Mutating a nanobody against an Enterococcus LXG domain-containing protein

Target sequence: MTLSKDLAKVISELKRINEVYDNTLFTTSSLEEVDENSANLESELNRLPETLNKLEKHTTKDAEELVALFMEVYADLTYILDNVSETKEFLVSSFSNMEDVYKEETGKSF

Starting nanobody (VHH): QVQLQESGGGLVQAGGSLRLSCAASGSISSLAIMGWYRQAPGKQREFVAISYQSSARYAGSVKGRFTISRDNAKNTVYLQMNSLEPEDTAVYYCNVDQGLLRYWGQGTQVTVSA

A model of the two together, with the target as the first chain:
Amino acid sequence: MTLSKDLAKVISELKRINEVYDNTLFTTSSLEEVDENSANLESELNRLPETLNKLEKHTTKDAEELVALFMEVYADLTYILDNVSETKEFLVSSFSNMEDVYKEETGKSF
Amino acid sequence: QVQLQESGGGLVQAGGSLRLSCAASGSISSLAIMGWYRQAPGKQREFVAISYQSSARYAGSVKGRFTISRDNAKNTVYLQMNSLEPEDTAVYYCNVDQGLLRYWGQGTQVTVSA
Repeated sequence: MTLSKDLAKVISELKRINEVYDNTLFTTSSLEEVDENSANLESELNRLPETLNKLEKHTTKDAEELVALFMEVYADLTYILDNVSETKEFLVSSFSNMEDVYKEETGKSF
Repeated sequence: QVQLQESGGGLVQAGGSLRLSCAASGSISSLAIMGWYRQAPGKQREFVAISYQSSARYAGSVKGRFTISRDNAKNTVYLQMNSLEPEDTAVYYCNVDQGLLRYWGQGTQVTVSA
């Protein structure tokens, strides 16, 4: 089970839970943004094996090629981190009334 | 020391287009990651588009509508923004990332009215 597939399952369950609450718990548009980001994350994660293959084939003393490959790894990681960061923010935005729901259901401050 | 200057922001109606430019004051390595981030009021700065050499990555919310490009000879990166929506309203920042040295522009305001 990959990270991107686990995220997609999380979103699927949140959508199911939202239906149990008559679609009043989570903001549907924000959940859809998370769902789209989880699909994009799979694509981003799949670039690292491609870059690894290039590294495995690097057998010459070519510093320019080495720096380009190193920066490609760095870019691959940067793409993944930016996706995950955005996913986190969309997820929390989908439950914008979380403090109100918690207080109403438990009588406690969040 | 590289300084980045964004231009091309402004006010546009929903469905419209804008083209952002980011010019660097010095030479930028062809191996730098160049990109665009944005920050709306009350939100954290978020990823929009980044490019390394011939590859590009887009945030899910802008994929299909925005296109990043770069002109290494001019030390410039562009963001073509089509089918703009009110939710695209933000300050857009240019970023150049060389790993150990990272540069940010001051930002350009993009406002999309309904």

The site lay on the helices of this Enterococcus LXG domain-containing protein. It combined nonpolar and aromatic target residues (Val67, Ala68, Met71, Tyr74, Ala75, Tyr79) with many acidic ones, including Glu33, Glu44, Glu64, Asp76, Asp82 and Glu86. Numbering is sequential along each chain, without an antibody scheme, and all mutations are in the nanobody.

All structures and outcomes here were computed, so any effect on binding is an estimate that no experiment has checked. Each round was compared with the working design, meaning the best one up to that point.

Round 1 made D97T in CDR3, which underperformed in silico. The binder's Asp97 had rested against target Tyr74 and hydrogen-bonded to it, whereas the threonine variant could not be placed reliably. Threonine is uncharged and branches near the backbone, so it may have been a poor substitute for a carboxylate accepting a bond from the phenol.

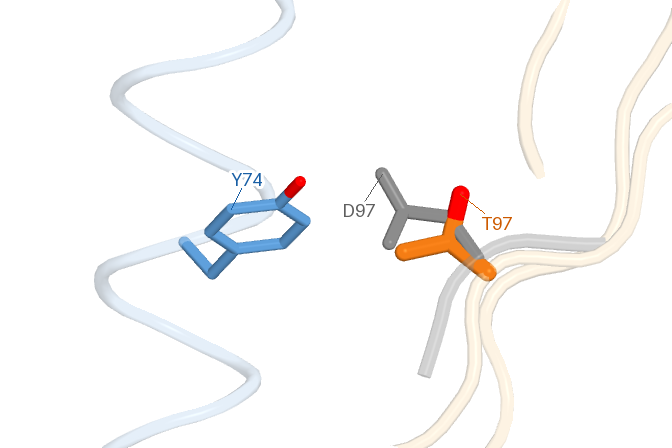
D97T beside target Tyr74, with the old side chain in gray, the new one in orange and target residues in blue. The close-ups each come from a single predicted structure, whose polar contacts are dashed; the text follows the consensus of the predictions, so the two can differ.

In round 2, the CDR2 mutation Y52V underperformed in silico. The binder's Tyr52 had lain across target Met71, Glu72 and Ala75, hydrogen-bonding to the backbone of Ala68 and, through its own backbone, to Tyr79. The valine variant's placement was uncertain. Such a short side chain probably could neither cover that surface nor reach Ala68.

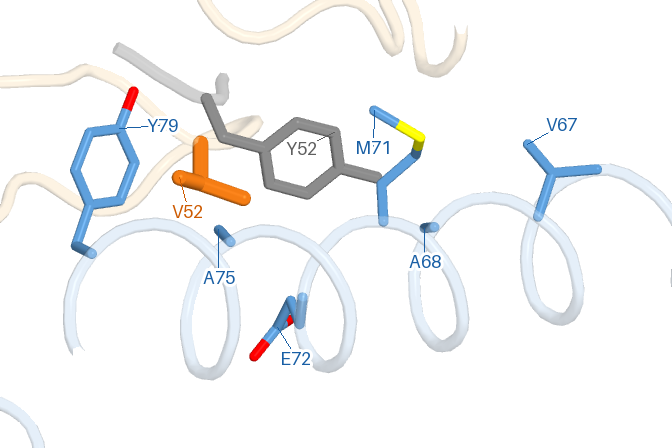
Y52V with target Ala68, Met71, Glu72, Ala75 and Tyr79.

Round 3 tried L31W in CDR1 and came out about level in silico, so leucine stayed. Leu31 had touched target Val67 and Ala68, while tryptophan touched Val67 and Met71. Elsewhere, binder Phe47 met target Tyr79, binder Arg57 paired with target Asp76, and the binder's Tyr58 backbone bonded to target Asn40. However, binder Tyr52 and Ser55 lost their hydrogen bonds to Tyr79, so gains and losses may have cancelled.

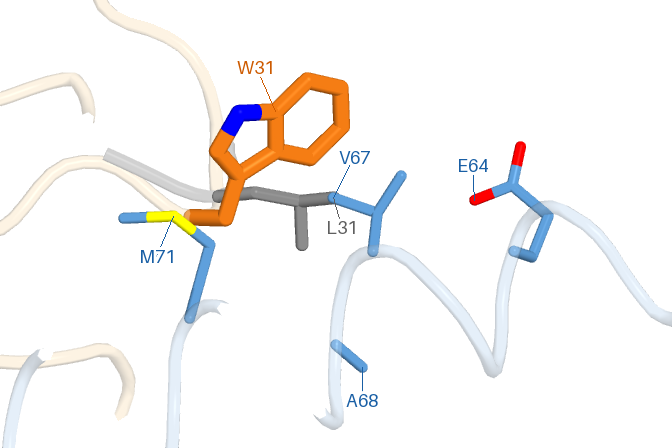
L31W near target Val67, Ala68 and Met71.

L31V, in round 4, underperformed in silico. No dependable binding arrangement emerged, and the shorter valine plausibly fell short of the target's Val67 and Ala68, where leucine had made contact.

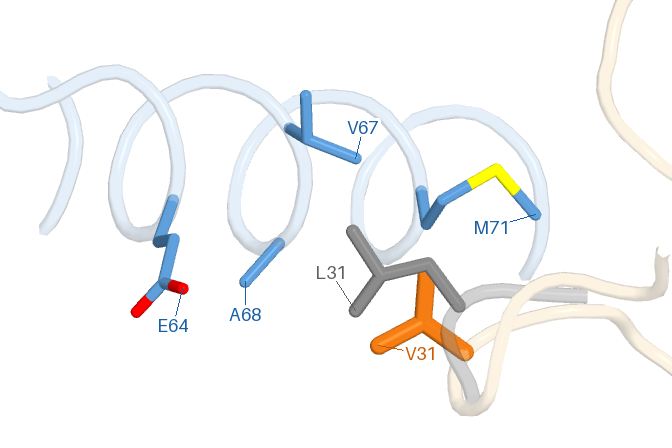
L31V near target Val67, Ala68 and Met71.

Round 5 introduced Y52L, and the variant underperformed in silico. Its position on the target was unresolved. Leucine offers more nonpolar surface than valine, but it still lacks the flat ring that had covered target Met71 and Ala75 and the hydroxyl suited to bonding with Ala68.

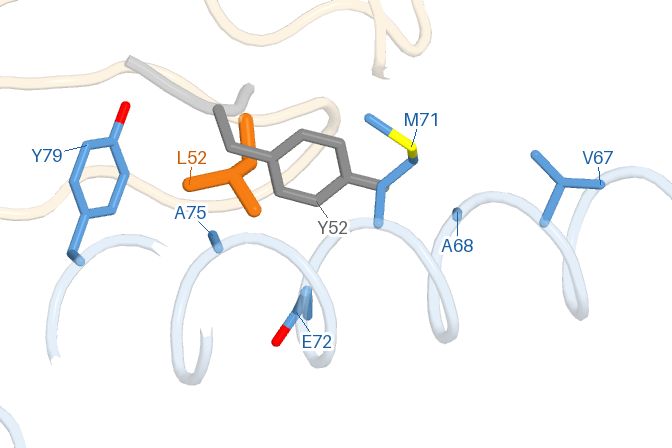
Y52L with target Ala68, Met71, Glu72, Ala75 and Tyr79.

With R57M in CDR2, round 6 underperformed in silico. The binder's Arg57 had leaned on target Glu44 and Tyr79 and formed a salt bridge with Glu44, despite the nearby positive charge of target Arg47. The methionine variant gave no trustworthy complex. Methionine is long and flexible but neutral, which suggested that the salt bridge was worth more than relief from that repulsion.

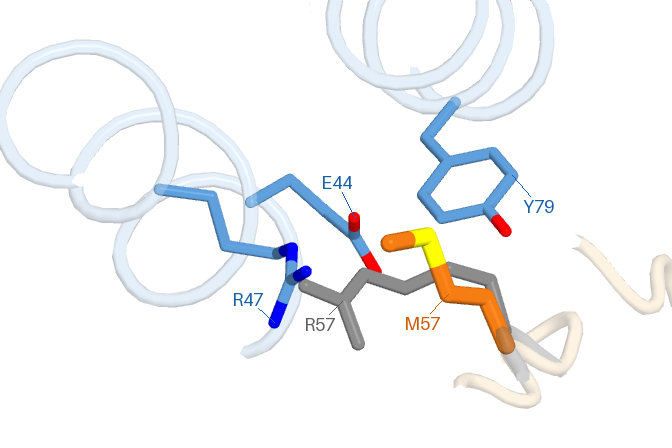
R57M, overlaid on the earlier design's pose, with target Glu44, Arg47 and Tyr79.

Round 7 tested R57Y, which underperformed in silico. A ring could in principle stack on target Tyr79, but tyrosine cannot form arginine's ion pair with Glu44, and the variant's docking was too uncertain to interpret.

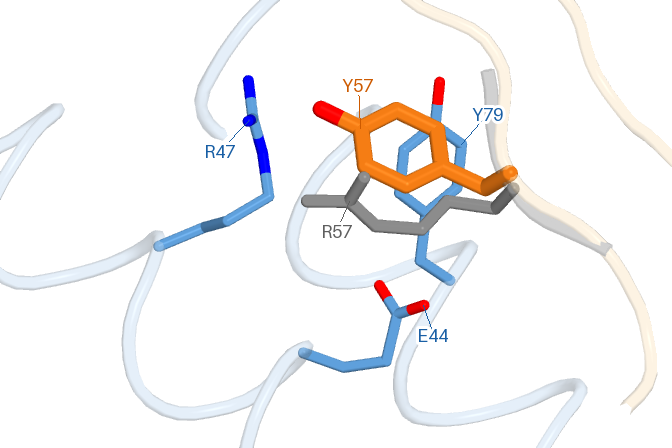
R57Y, overlaid on the earlier design's pose, with target Glu44, Arg47 and Tyr79.

For round 8 the mutation was R57I, and it underperformed in silico. Again there was no reliable arrangement to inspect. Isoleucine has neither the charge nor the reach that presumably let arginine engage target Glu44.

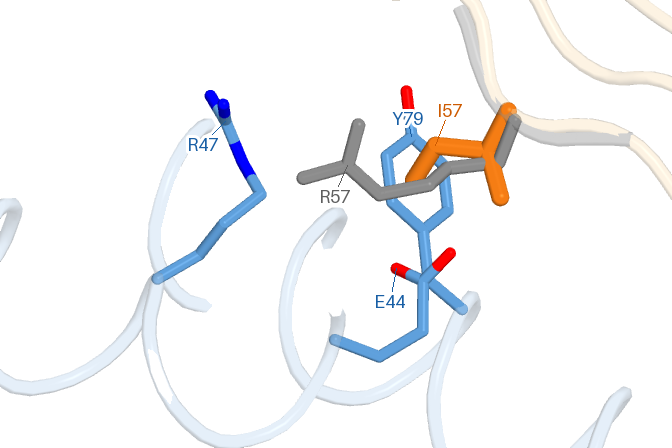
R57I, overlaid on the earlier design's pose, with target Glu44, Arg47 and Tyr79.

Round 9 made L31Y, which outperformed the working design in silico and replaced it. Tyrosine kept leucine's contacts with target Val67 and Ala68, added Met71, and hydrogen-bonded to both the side chain and backbone of Glu64. A ring with a polar tip seemed to suit this nonpolar patch with an acidic rim, which could explain why bulk alone had not helped with tryptophan. Elsewhere, binder Lys63 and the Tyr58 backbone gained hydrogen bonds to target Asn40. Binder Arg102 lost its bond to target Tyr74, and binder Glu46 came near the like-charged target Glu33.

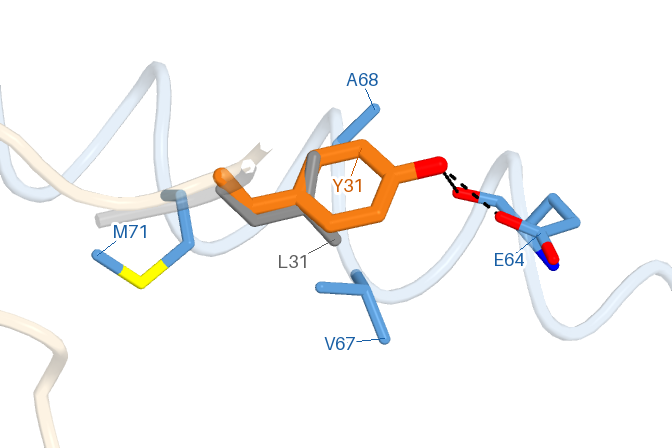
L31Y with target Glu64, Val67, Ala68 and Met71.

In round 10, A59Y in CDR2 underperformed in silico by a wide margin. The binder's Ala59 had only grazed target Asn40, and the tyrosine variant had no credible placement. A rigid, bulky ring may have been hard to fit among the polar and acidic residues there.

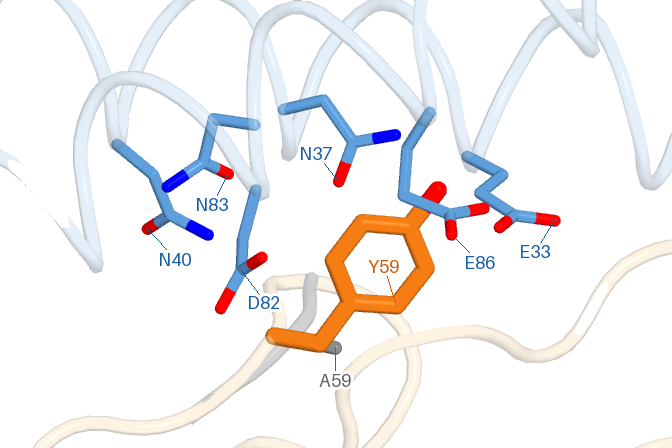
A59Y, overlaid on the earlier design's pose, with target Glu33, Asn40 and Glu86.

Round 11 brought I50Y in CDR2, and this outperformed the working design in silico and was kept. Ile50 had been in contact with target Tyr79. Tyrosine sat against both Thr78 and Tyr79 and hydrogen-bonded to target Asp82, while the binder's framework Tyr37 gave up its own bond to Asp82. The gain may have come from one side chain supplying both broader packing and a hydroxyl for that carboxylate.

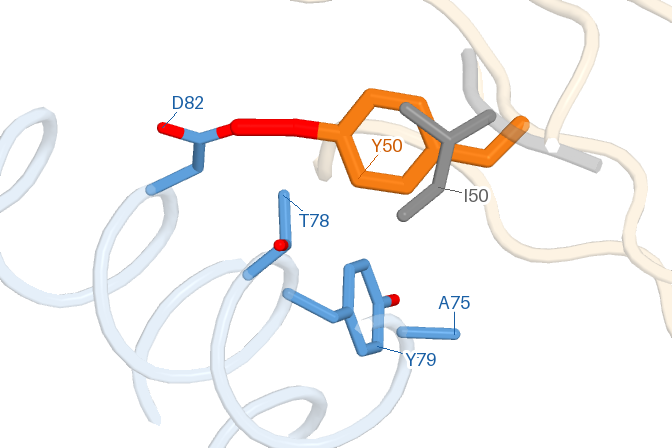
I50Y with target Thr78, Tyr79 and Asp82.

Y52F, the mutation in round 12, underperformed in silico. Phenylalanine preserved the contacts with target Met71, Glu72 and Ala75 but lost the hydrogen bond to the Ala68 backbone. Because only the hydroxyl was removed, this was good evidence that the bond contributed something beyond the ring's packing.

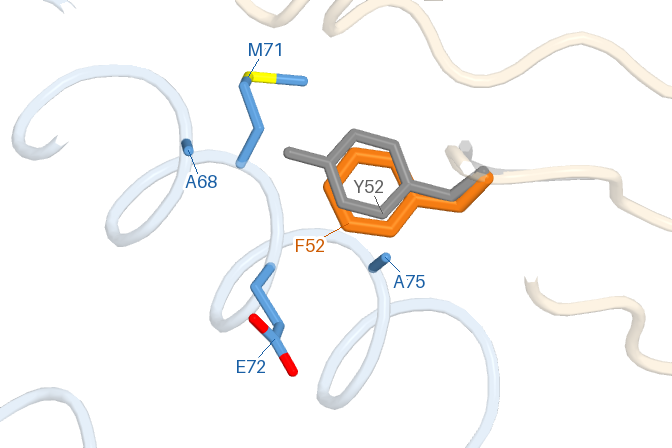
Y52F with target Ala68, Met71, Glu72 and Ala75.

Round 13 substituted R57H and underperformed heavily in silico. By then the binder's Arg57 formed salt bridges with both target Glu44 and Asp76, as well as touching Tyr79. The histidine variant could not be positioned with any assurance. Histidine is shorter and mostly neutral at physiological pH, so it was unlikely to span those acids.

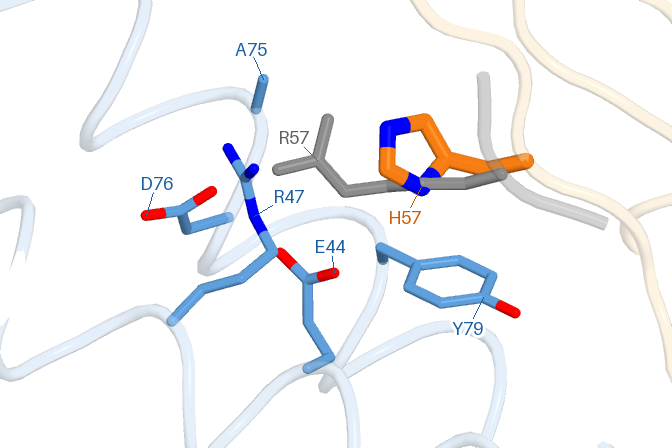
R57H with target Glu44, Arg47, Asp76 and Tyr79.

Round 14 combined S55T and A59R in CDR2. Together they outperformed the working design in silico, and both were carried forward. Ser55 had no lasting target contact at this stage, and threonine only brushed target Arg47. Where Ala59 had skimmed target Asn40, arginine formed salt bridges with target Glu33 and Glu86 and lay against Glu86. Binder Arg57 also gained contact with target Ala75. A flexible cation plausibly suited this acidic patch better than tyrosine had, but neither mutation was tested alone, so the credit belonged to the pair.

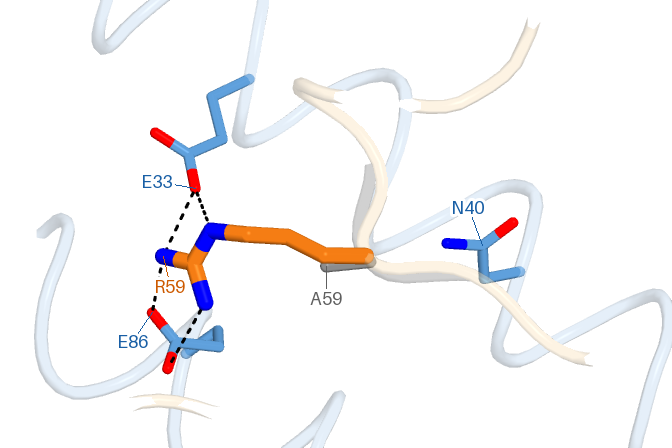
A59R with target Glu33, Asn40 and Glu86.

In round 15 came T55W, which underperformed markedly in silico. Threonine's light touch on target Arg47 gave way to tryptophan resting on target Ala75. Meanwhile, binder Arg57 lost both its Ala75 contact and its salt bridge to Asp76. The large ring appeared to have gained a contact by displacing a more valuable neighbor.

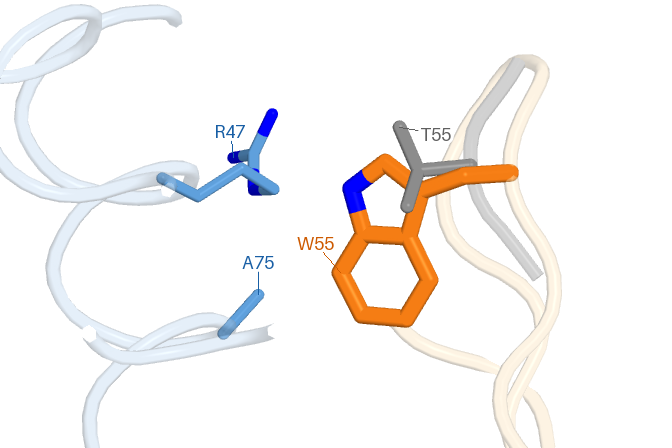
T55W with target Arg47 and Ala75.

Round 16 changed CDR1 with I33F, and the result underperformed badly in silico. The binder's Ile33 had nestled against target Met71, Tyr74 and Ala75, whereas the phenylalanine variant's fit remained undetermined. That spot may already have been filled, leaving no room for a ring.

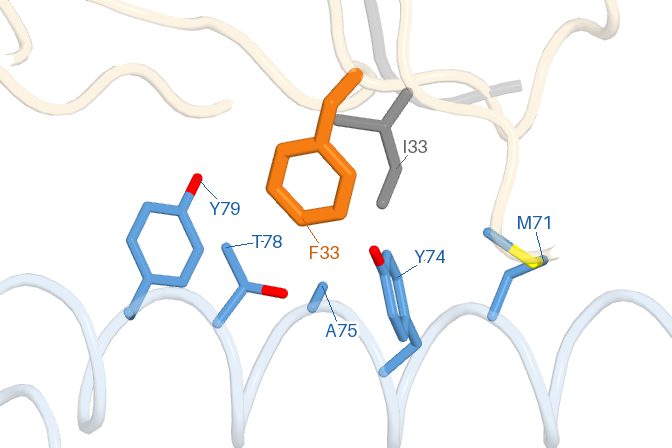
I33F with target Met71, Tyr74 and Ala75.

Y52K and R57K went in together in round 17 and underperformed severely in silico. No reliable complex was obtained. Lysine at 52 removed the ring and hydroxyl that had engaged target Met71 and Ala68. At 57 it kept the charge but lacked arginine's broad guanidinium group, which had bridged target Glu44 and Asp76. Either or both could have been responsible.

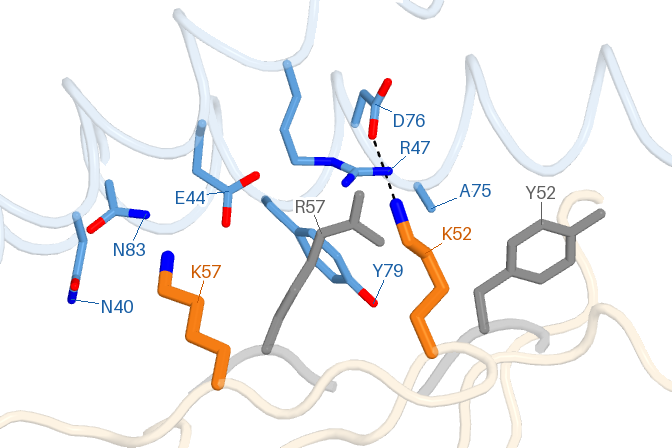
R57K and Y52K, with target Glu44, Arg47, Ala75, Asp76 and Tyr79.

Round 18 made Q53G in CDR2, which underperformed in silico to a large degree. Gln53 had made only marginal contact with target Ala68, and glycine made none that persisted. Binder Tyr50 actually gained packing against target Asp82, and binder Tyr52 gained a hydrogen bond to the target's Glu72 backbone. The contacts did not explain the drop, though glycine may have loosened the loop.

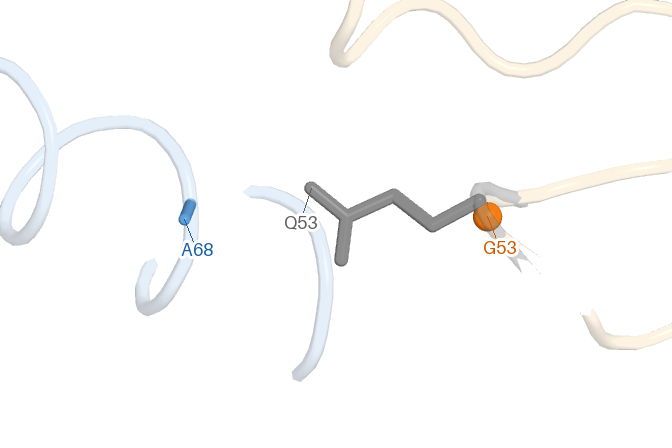
Q53G near target Ala68.

In round 19, S51V in CDR2 outperformed the working design in silico and was adopted. Neither serine nor valine held a contact with the target, so the interface offered no explanation. Valine favors extended backbone conformations and might have steadied the segment between binder Tyr50 and Tyr52.

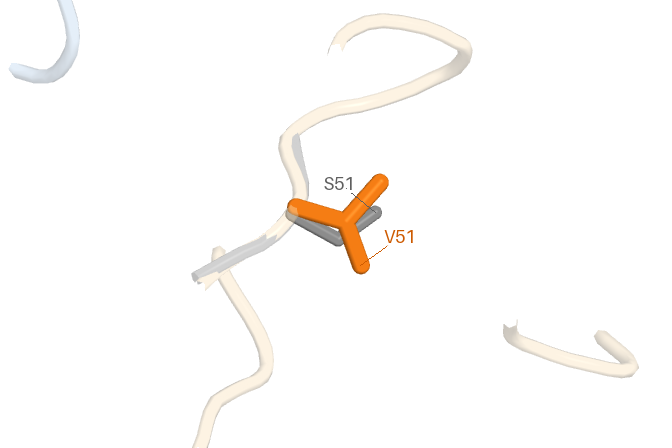
S51V, with no target residue close enough to be drawn.

The best design overall carried L31Y, I50Y, S51V, S55T and A59R. It outperformed the starting nanobody in silico by a wide margin, although its modeled interface was only moderately confident.

Final nanobody: QVQLQESGGGLVQAGGSLRLSCAASGSISSYAIMGWYRQAPGKQREFVAYVYQSTARYRGSVKGRFTISRDNAKNTVYLQMNSLEPEDTAVYYCNVDQGLLRYWGQGTQVTVSA

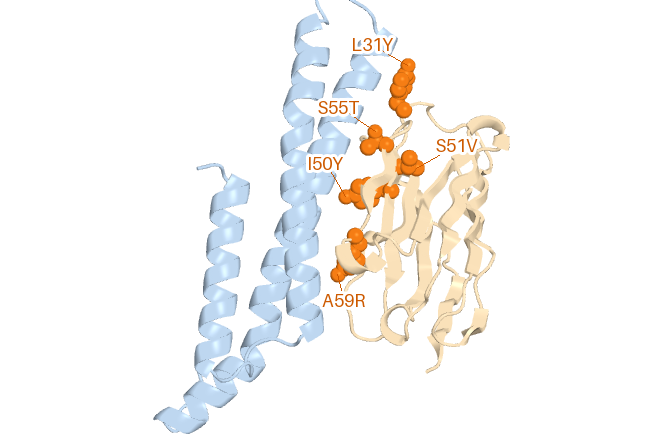
The whole final complex, with the target in pale blue, the binder in pale orange and the side chains that differ from the start as orange spheres.

For this target, the predictions favored tyrosines that packed on the helices and hydrogen-bonded as well: binder Tyr31 toward target Glu64, Tyr50 toward Asp82, and Tyr52 toward the Ala68 backbone. They favored a compact aliphatic isoleucine at binder position 33, against target Met71, Tyr74 and Ala75, and aspartate at 97, bonded to Tyr74. The acidic patches were best matched by arginine, at binder position 57 for target Glu44 and Asp76, and at 59 for Glu33 and Glu86, the latter supported only in combination with Thr55. Away from direct contact, valine was preferred to serine at binder position 51.

The predictions argued against shrinking binder residue 31, removing the ring or hydroxyl at 52, neutral residues at 57, threonine at 97 and glycine at 53. They also disfavored the bulky rings tried at 33, 55 and 59, even where one added a contact of its own.